Biochemist: The binder covers an exposed strand, a neighboring helix and nearby loops on a DUF4442 domain-containing protein from Actinomycetes.

The target sequence is: MTAGTADTTGTAEAQRTSMPRAPRSLDTTASGAIFTIWQKLQKVPFGNWLFTRAVCFKAPYFRTVHPQIHELRPGYCRVSAPNRRGVRNHLGTYHAIASCNMAEIAAGMMTEATVPATHRWIPVGMTVEYKAKATTGVTSIARLDALPEFGDDPMELLVPVDVLDTDGQVFVSAEITMRVSRKKAA

The starting minibinder, 88 residues long, is: MPLRPLEELVDEMEAEGLKRVVRFEAREEESDDGLRYRFYLEVESEEGRRRRARVVVSLERLLDFLEALDEAITYGSPEAFRRFLESQ

This is the structural model for those sequences.
């Protein structure tokens, strides 16, 4: 059985809404492989830049916010994006929904690096608190206090994400809920 | 504070002024008709009164709702919710 894999950006794109036309989840059928590629690229000059370009190629919706992944490991992801015209309103404020996209990118990449190849994941919900507005570029940080264990039964993984302005102020706080389940044998 | 359908709160939000959307929760749901998206909103009036609203939107209306939500968050404009509710 294939992973079935409605939570992948590549295989599930036809079912996605355009919030804001971005895929709602990353491709989980390549779990582990993406993190392995990240690790190898840490050994070369400009490896973070190369990795980010490869992720944008496989999941083109991420290109609308122009993300740069700076750190990726199990339980942690840090991503930045500029305050470009396409992601700001006419007052210069970073769009509230683009902030959600940044949170989802960080949470999705962190979850991909955390969930083993034996399991798949799909985002099923989010809670977002708006604490302030940002007129700068932003950084989203997804972080778990402890790495979870994944068994045979489906579970929900709660992924907290902070979205910061360039002064380090958390202006959006999010919690993204991932449903994680074991892949079926074909 | 009591949870009310968004339809019931729009007149109040327009009359009292919407200072900000404090937070929202969204969950994806499957139904016989396809995907549904359940939203909970917590909003604050210009007088500081907090209210909670619920709205469920179909997949085909999701983009329209998100545009209304973004306008409400960005500008404190409850009229965007009314336009969303009245569009068919």
């Amino acid at each position: 059985m294939t992973a079935g894999t409605a939570d992948t950006t590549g295989t599930a794109e036809a079912q996605r809404t355009s919030m804001p036309r971005a895929p709602r989840s990353l491709d989980t059928t390549a779990s582990g492989a993406i993190f392995t590629i990240w690790q190898k690229l840490q050994k070369v000059p400009f490896g973070n830049w190369l990795f980010t370009r490869a992720v944008c190629f496989k999941a083109p919706y991420f290109r609308t916010v122009h993300p740069q992944i700076h750190e990726l490991r199990p339980g942690y992801c840090r991503v930045s994006a500029p305050n470009r015209r396409g992601v700001r309103n006419h007052l210069g404020t970073y769009h509230a929904i683009a902030s959600c996209n940044m949170a989802e990118i960080a949470a999705g990449m962190m979850t991909e690096a955390t969930v083993p190849a034996t399991h798949r994941w799909i985002p099923v919900g989010m809670t977002v608190e708006y604490k302030a507005k940002a007129t700068t570029g932003v950084t989203s940080i997804a972080r778990l206090d402890a790495l979870p264990e994944f068994g045979d039964d489906p579970m929900e993984l709660l992924v907290p994400v902070d979205v910061l302005d360039t002064d380090g102020q958390v202006f959006v706080s999010a919690e993204i809920t991932m449903r994680v389940s074991r892949k079926k044998a074909a | 504070m009591p949870l009310r359908p968004l339809e019931e709160l729009v007149d109040e939000m327009e009359a009292e002024g919407l200072k900000r959307v404090v937070r929202f929760e969204a969950r994806e749901e499957e139904s016989d008709d396809g995907l549904r998206y359940r939203f909970y909103l917590e909003v604050e009036s210009e007088e500081g009164r907090r209210r909670r609203a619920r709205v469920v939107v179909s997949l085909e209306r999701l983009l329209d709702f998100l545009e209304a939500l973004d306008e409400a968050i960005t500008y404190g404009s409850p009229e965007a919710f009314r336009r969303f509710l009245e569009s068919q």

How do they fit together?

Structural biologist: Every structure and binding outcome here is a prediction, with no measurement behind it. The binder's first strand pairs, backbone to backbone, with the target's Val124 to Tyr130 strand. From its second helix, Asp70, Ile73, Thr74 and Tyr75 reach the target's helix and loops.

Biochemist: What happens with the binder mutations Glu25→Trp, Tyr37→Gln, Leu63→Thr and Thr74→Asn?

Structural biologist: Computed binding goes down, so the start remains the working design. Thr74 originally rests against the target's Asn89 and hydrogen-bonds to its Lys133 through the backbone, while the other positions make little or no contact. The variant has no reliable pose, so its contacts are unknown.

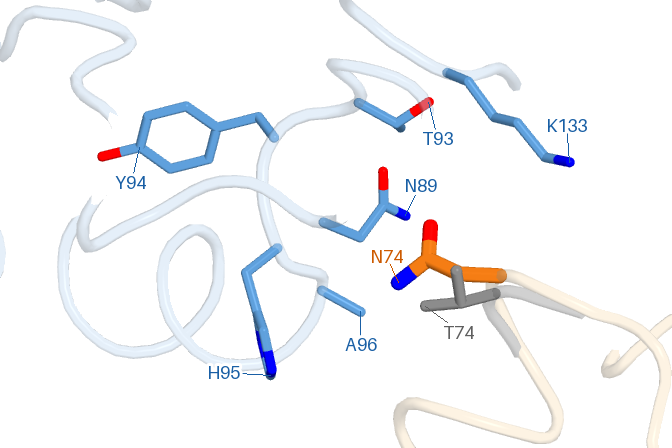
Thr74→Asn, with the old side chain gray, the new one orange, and target residues including Asn89 and Lys133 blue. In every panel, a dashed line is a polar contact in that particular model; the text goes by what most predictions agree on, which may be fewer bonds.

Biochemist: And Glu25→Leu, Leu63→Phe and Asp70→Asn?

Structural biologist: The set is computed to be unfavorable and is dropped. Asp70 hydrogen-bonds to the target's His95 and Ala96 backbone. Neutral asparagine may suit that site less well, but this variant cannot be placed with confidence either.

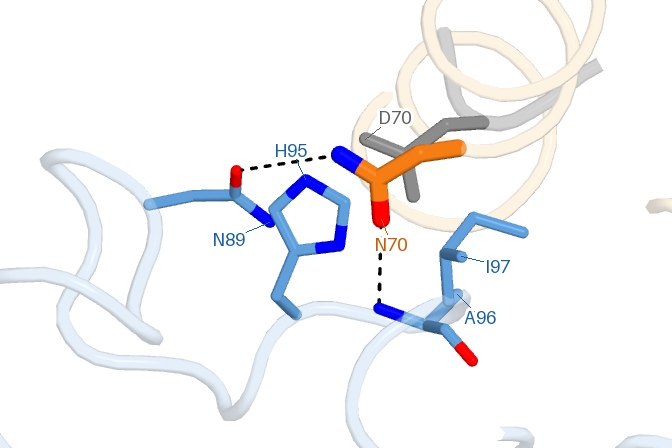
Asp70→Asn beside the target's Asn89, His95, Ala96 and Ile97.

Biochemist: What does Ala26→Arg do alone?

Structural biologist: Computed binding goes up, and Arg26 enters the working design. The backbone hydrogen bond to the target's Met126 stays, and the long, positive side chain adds a salt bridge to its Glu104, the likely source of the gain. The binder's Leu69 also meets the target's Ile97.

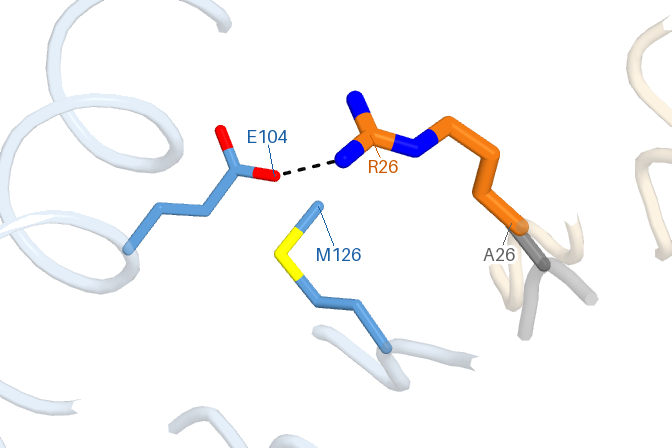
Ala26→Arg with the target's Glu104 and Met126.

Biochemist: How about Val22→Leu, Glu28→Arg and Leu35→Ile?

Structural biologist: Together they are computed to be favorable, and all are kept. Where Glu28 only grazes the target's Val124 in the working design, Arg28 lies against it and pairs with its backbone. Position 22 keeps its backbone bond to the target's Tyr130, and position 35 stays off the interface. No single mutation can take the credit.

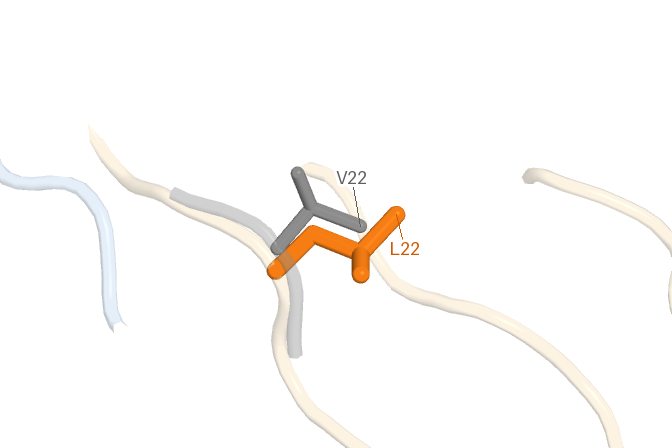
Val22→Leu, with no target residue close enough to draw.

Biochemist: What comes of Phe24→His, Glu67→Ala, Phe81→Met and Ser87→Ala?

Structural biologist: Computed binding rises, and all four carry forward. His24 gives up phenylalanine's contacts with the target's Cys100 and Met126, but still sits against its Val128 and Tyr130, and gains a hydrogen bond to that tyrosine. A polar ring may suit this spot, though the other mutations, which lack steady contacts, could contribute.

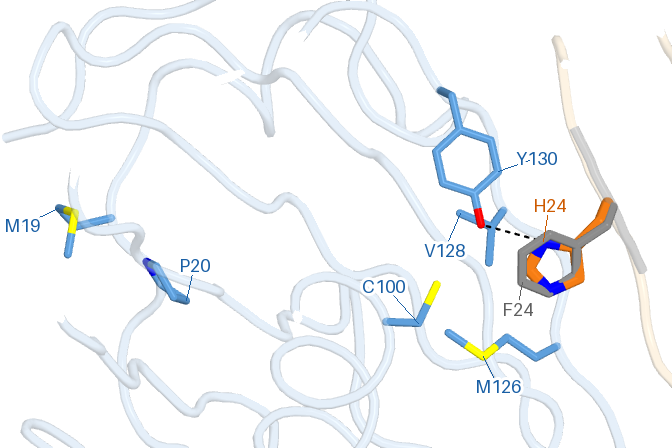
Phe24→His among the target's Cys100, Met126, Val128 and Tyr130.

Biochemist: What about the reversions Leu22→Val, His24→Phe, Arg26→Ala and Arg28→Glu?

Structural biologist: Computed binding falls sharply, so the working design stands. The strand pairing survives, but the pose shifts, and the salt bridge to the target's Glu104 and histidine's hydrogen bond to its Tyr130 disappear. This suggests that side chains add much to what the backbone provides.

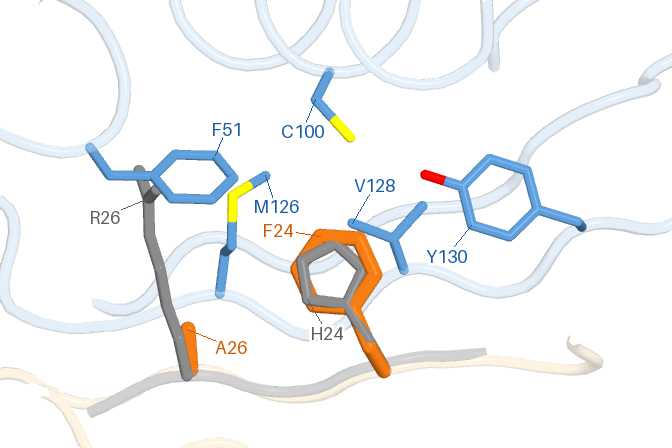
His24→Phe and Arg26→Ala near the target's Met126 and Tyr130, with the old binder laid onto the new pose.

Biochemist: And the trial with Pro2→Asp, Asp32→Glu and Tyr40→Val?

Structural biologist: It is computed to be unfavorable and is set aside. None of these positions steadily touches the target before or after, so contacts don't explain it.

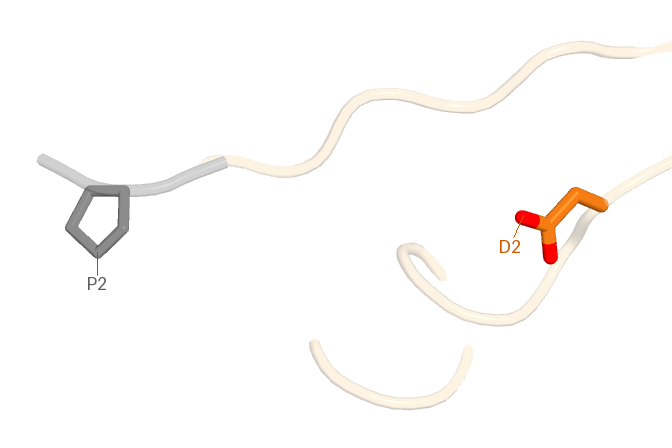
Pro2→Asp, with the old binder laid onto the new pose and no target residue nearby.

Biochemist: How do Leu3→Asp, Leu6→Tyr, Glu25→Ser and Arg26→Ile fare?

Structural biologist: They lower computed binding and are not kept. Ser25 adds a hydrogen bond to the target's Thr127, but Ile26, while still against its Met126, cannot form the Glu104 salt bridge. That loss may matter, as may the two mutations outside the interface.

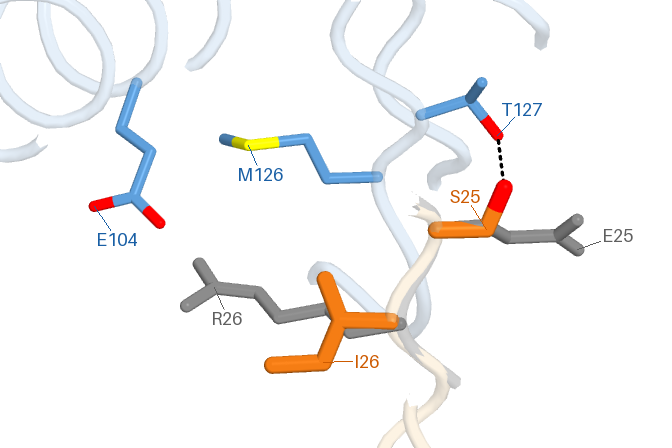
Arg26→Ile and Glu25→Ser with the target's Glu104, Met126 and Thr127.

Biochemist: What of His24→Phe, Arg26→Met, Arg28→Val and Arg38→Thr?

Structural biologist: Computed binding is about level, and the working design stays. The Glu104 salt bridge and histidine's hydrogen bond to the target are lost. In a shifted pose, however, the binder's Met26, Val28 and Leu66 reach a patch formed by the target's Leu50 and Phe51, and this hydrophobic contact may compensate.

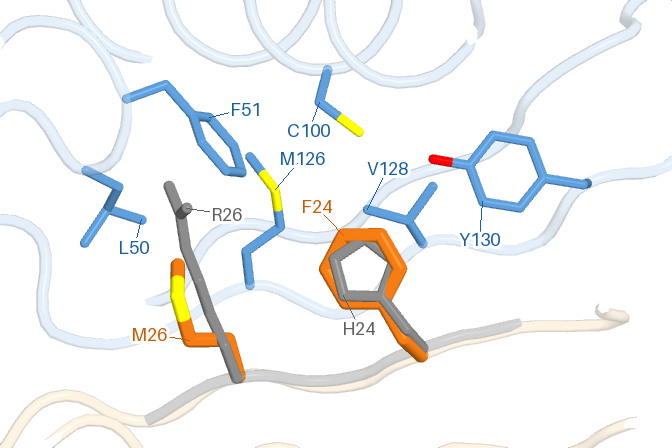
His24→Phe and Arg26→Met near the target's Leu50, Phe51 and Met126, with the old binder laid onto the new pose.

Biochemist: And His24→Tyr, Arg26→Pro and Arg27→Val?

Structural biologist: These are computed to be strongly unfavorable and are discarded. No dependable pose emerges, but the arginines that pair with the target's Glu104 and Glu156 are gone. Proline also lacks a backbone NH, so it probably disrupts strand pairing.

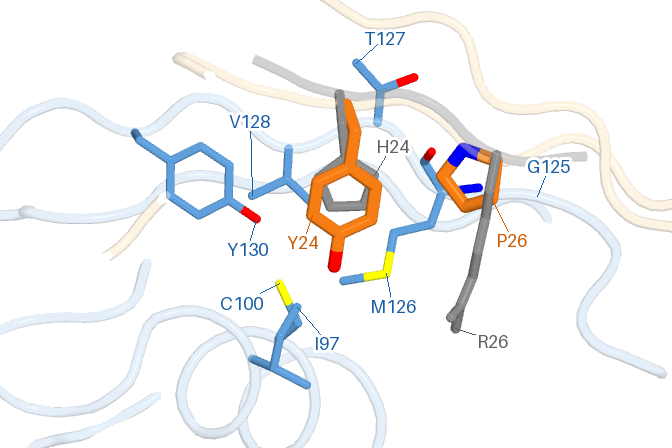
His24→Tyr and Arg26→Pro laid onto the earlier design's pose, near the target's Met126, Val128 and Tyr130.

Biochemist: What follows from Asp33→Glu, Glu47→Arg, Leu59→Glu and Ala72→Leu?

Structural biologist: Computed binding goes up, and all four join the working design. None makes steady contact before or after, so the effect is presumably indirect. The binder's Thr74 gains contact with the target's Thr93 and a hydrogen bond to its Ala96 backbone, while the binder's Tyr75 reaches the target's Asn89.

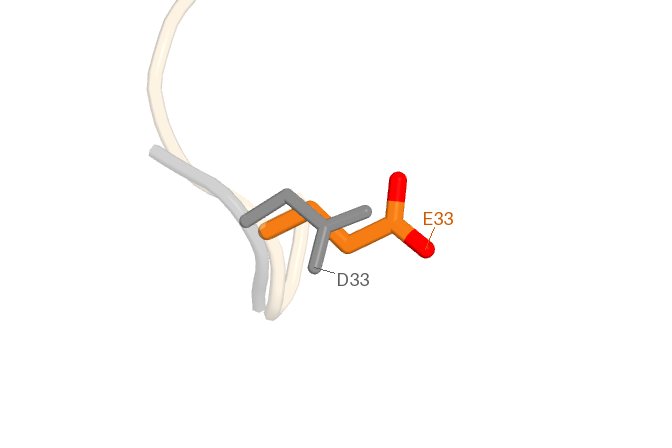
Asp33→Glu, with no target residue within drawing range.

Biochemist: How about Glu25→Met, Arg26→Phe, Ile73→Met and Tyr75→Ser?

Structural biologist: A large drop in computed binding rules them out. Phe26 lies along the target's Gly125 and Met126 but offers its Glu104 no charge. Small Ser75 loses tyrosine's contacts with the target's Asn89, His90 and His95. Both losses plausibly contribute, whereas Met73 retains isoleucine's partners.

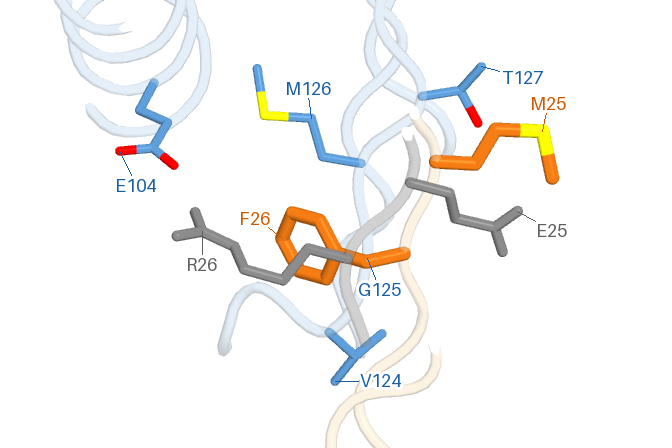
Arg26→Phe and Glu25→Met by the target's Glu104, Met126 and Thr127.

Biochemist: And His24→Tyr, Arg28→Val and Ile73→Val?

Structural biologist: Computed binding goes far down, and none is kept. Tyr24 touches the target's Cys100 but lacks histidine's hydrogen bond to its Tyr130. The pose shifts, and the binder's Thr74 loses its bond to the target's Ala96. Both valines keep the earlier partners, so contacts only partly explain so large a fall.

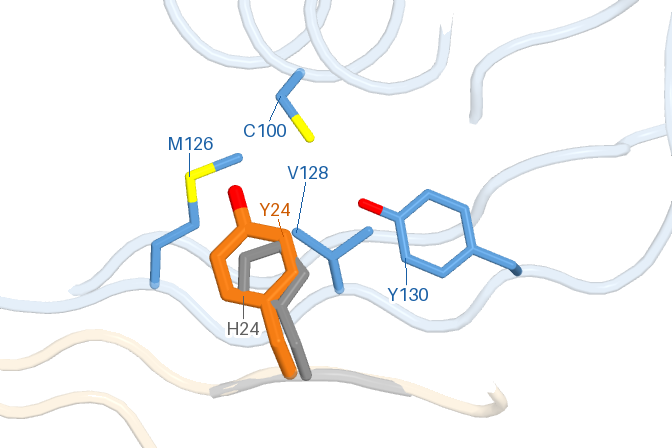
His24→Tyr among the target's Cys100, Met126, Val128 and Tyr130.

Biochemist: What happens with Val21→Phe, Arg27→Val, Asp70→Leu and Ile73→Met?

Structural biologist: The trial is computed to be very unfavorable, leaving the working design unchanged. Leu70 still touches the target's Ile97, but cannot make aspartate's hydrogen bonds to its His95 and the backbone of Ala96 and Ile97. Val27 forfeits the salt bridge to the target's Glu156, and Phe21 only brushes its Tyr130. The lost polar contacts are likely causes.

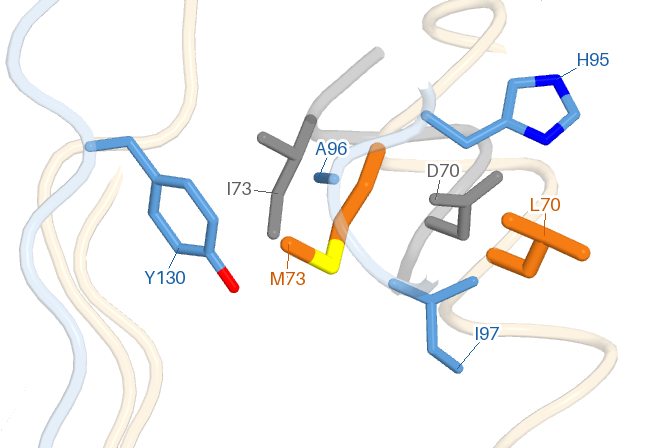
Asp70→Leu and Ile73→Met with the target's His95, Ala96, Ile97 and Tyr130.

Biochemist: What about Arg23→His, Arg26→Lys, Arg27→Val and Tyr75→Arg?

Structural biologist: Computed binding drops steeply, and they are left behind. Lys26 preserves the salt bridge to the target's Glu104, so the cause may lie elsewhere. Val27 loses the target's Glu156, His23 loosens from its Glu129, and Arg75 merely skims its Asn89 and His90.

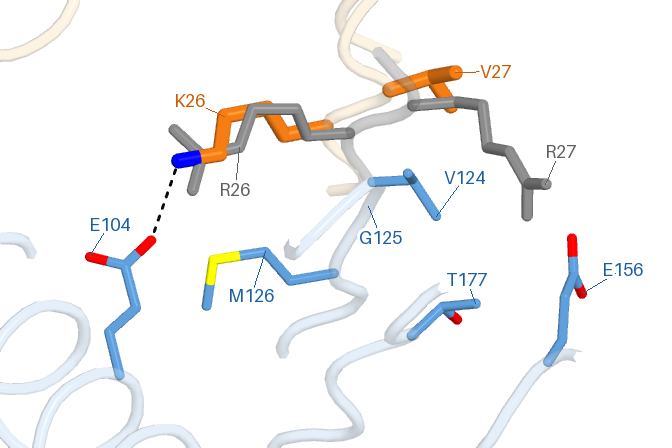
Arg26→Lys and Arg27→Val near the target's Glu104, Met126 and Glu156.

Biochemist: And Tyr40→Val, Ser45→Thr and Leu63→Glu?

Structural biologist: They are computed to be favorable and are kept. These positions have no steady contacts before or after, so the reason is unclear, although the binder's Glu25 and Arg26 settle against the target's Thr127 and Met126, respectively. Tyr40→Val also appears in an unfavorable trial, so a group's outcome is no verdict on each member.

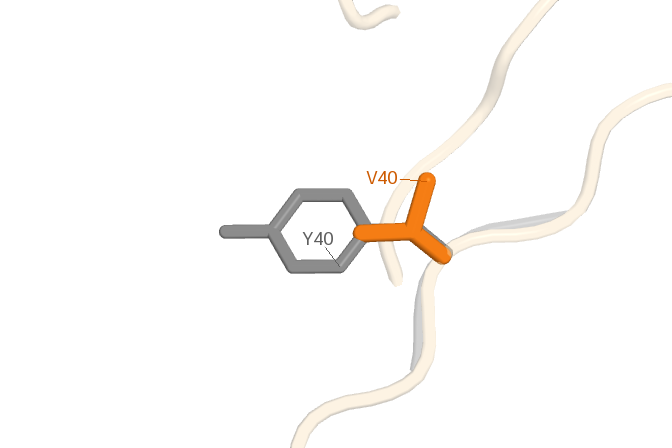
Tyr40→Val, with no target residue near enough to show.

Biochemist: Which design is best overall?

Structural biologist: The working design from that trial, with computed binding far above the start's and a confidently predicted interface. Its sequence is: MPLRPLEELVDEMEAEGLKRVLRHERRREESDEGIRYRFVLEVETERGRRRRARVVVSEERLEDFLAALDELITYGSPEAMRRFLEAQ

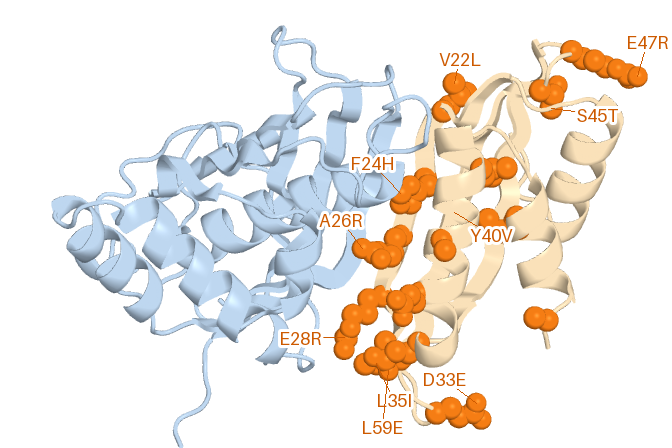
The final complex, with the target pale blue, the binder pale orange, and side chains that differ from the start as orange spheres.

Biochemist: So what does this target want from a binder?

Structural biologist: The predictions favor a strand that pairs with the target's Val124 to Tyr130 and offers positive side chains to its Glu104 and Glu156. The binder's Arg26 has the clearest support, being the only mutation tried alone. Arg27 and a hydrogen-bonding His24 are supported only by grouped mutations, and hydrophobic residues at 26 and 28, alongside Phe24, give a roughly equal alternative.

On the binder's helix, the predictions favor Asp70 for hydrogen bonds, Ile73 against the target's Ala96 and Tyr130, and Thr74 and aromatic Tyr75 against its loops. They argue against proline in the pairing strand, giving up salt bridges without new contacts, and replacing Asp70 or Tyr75.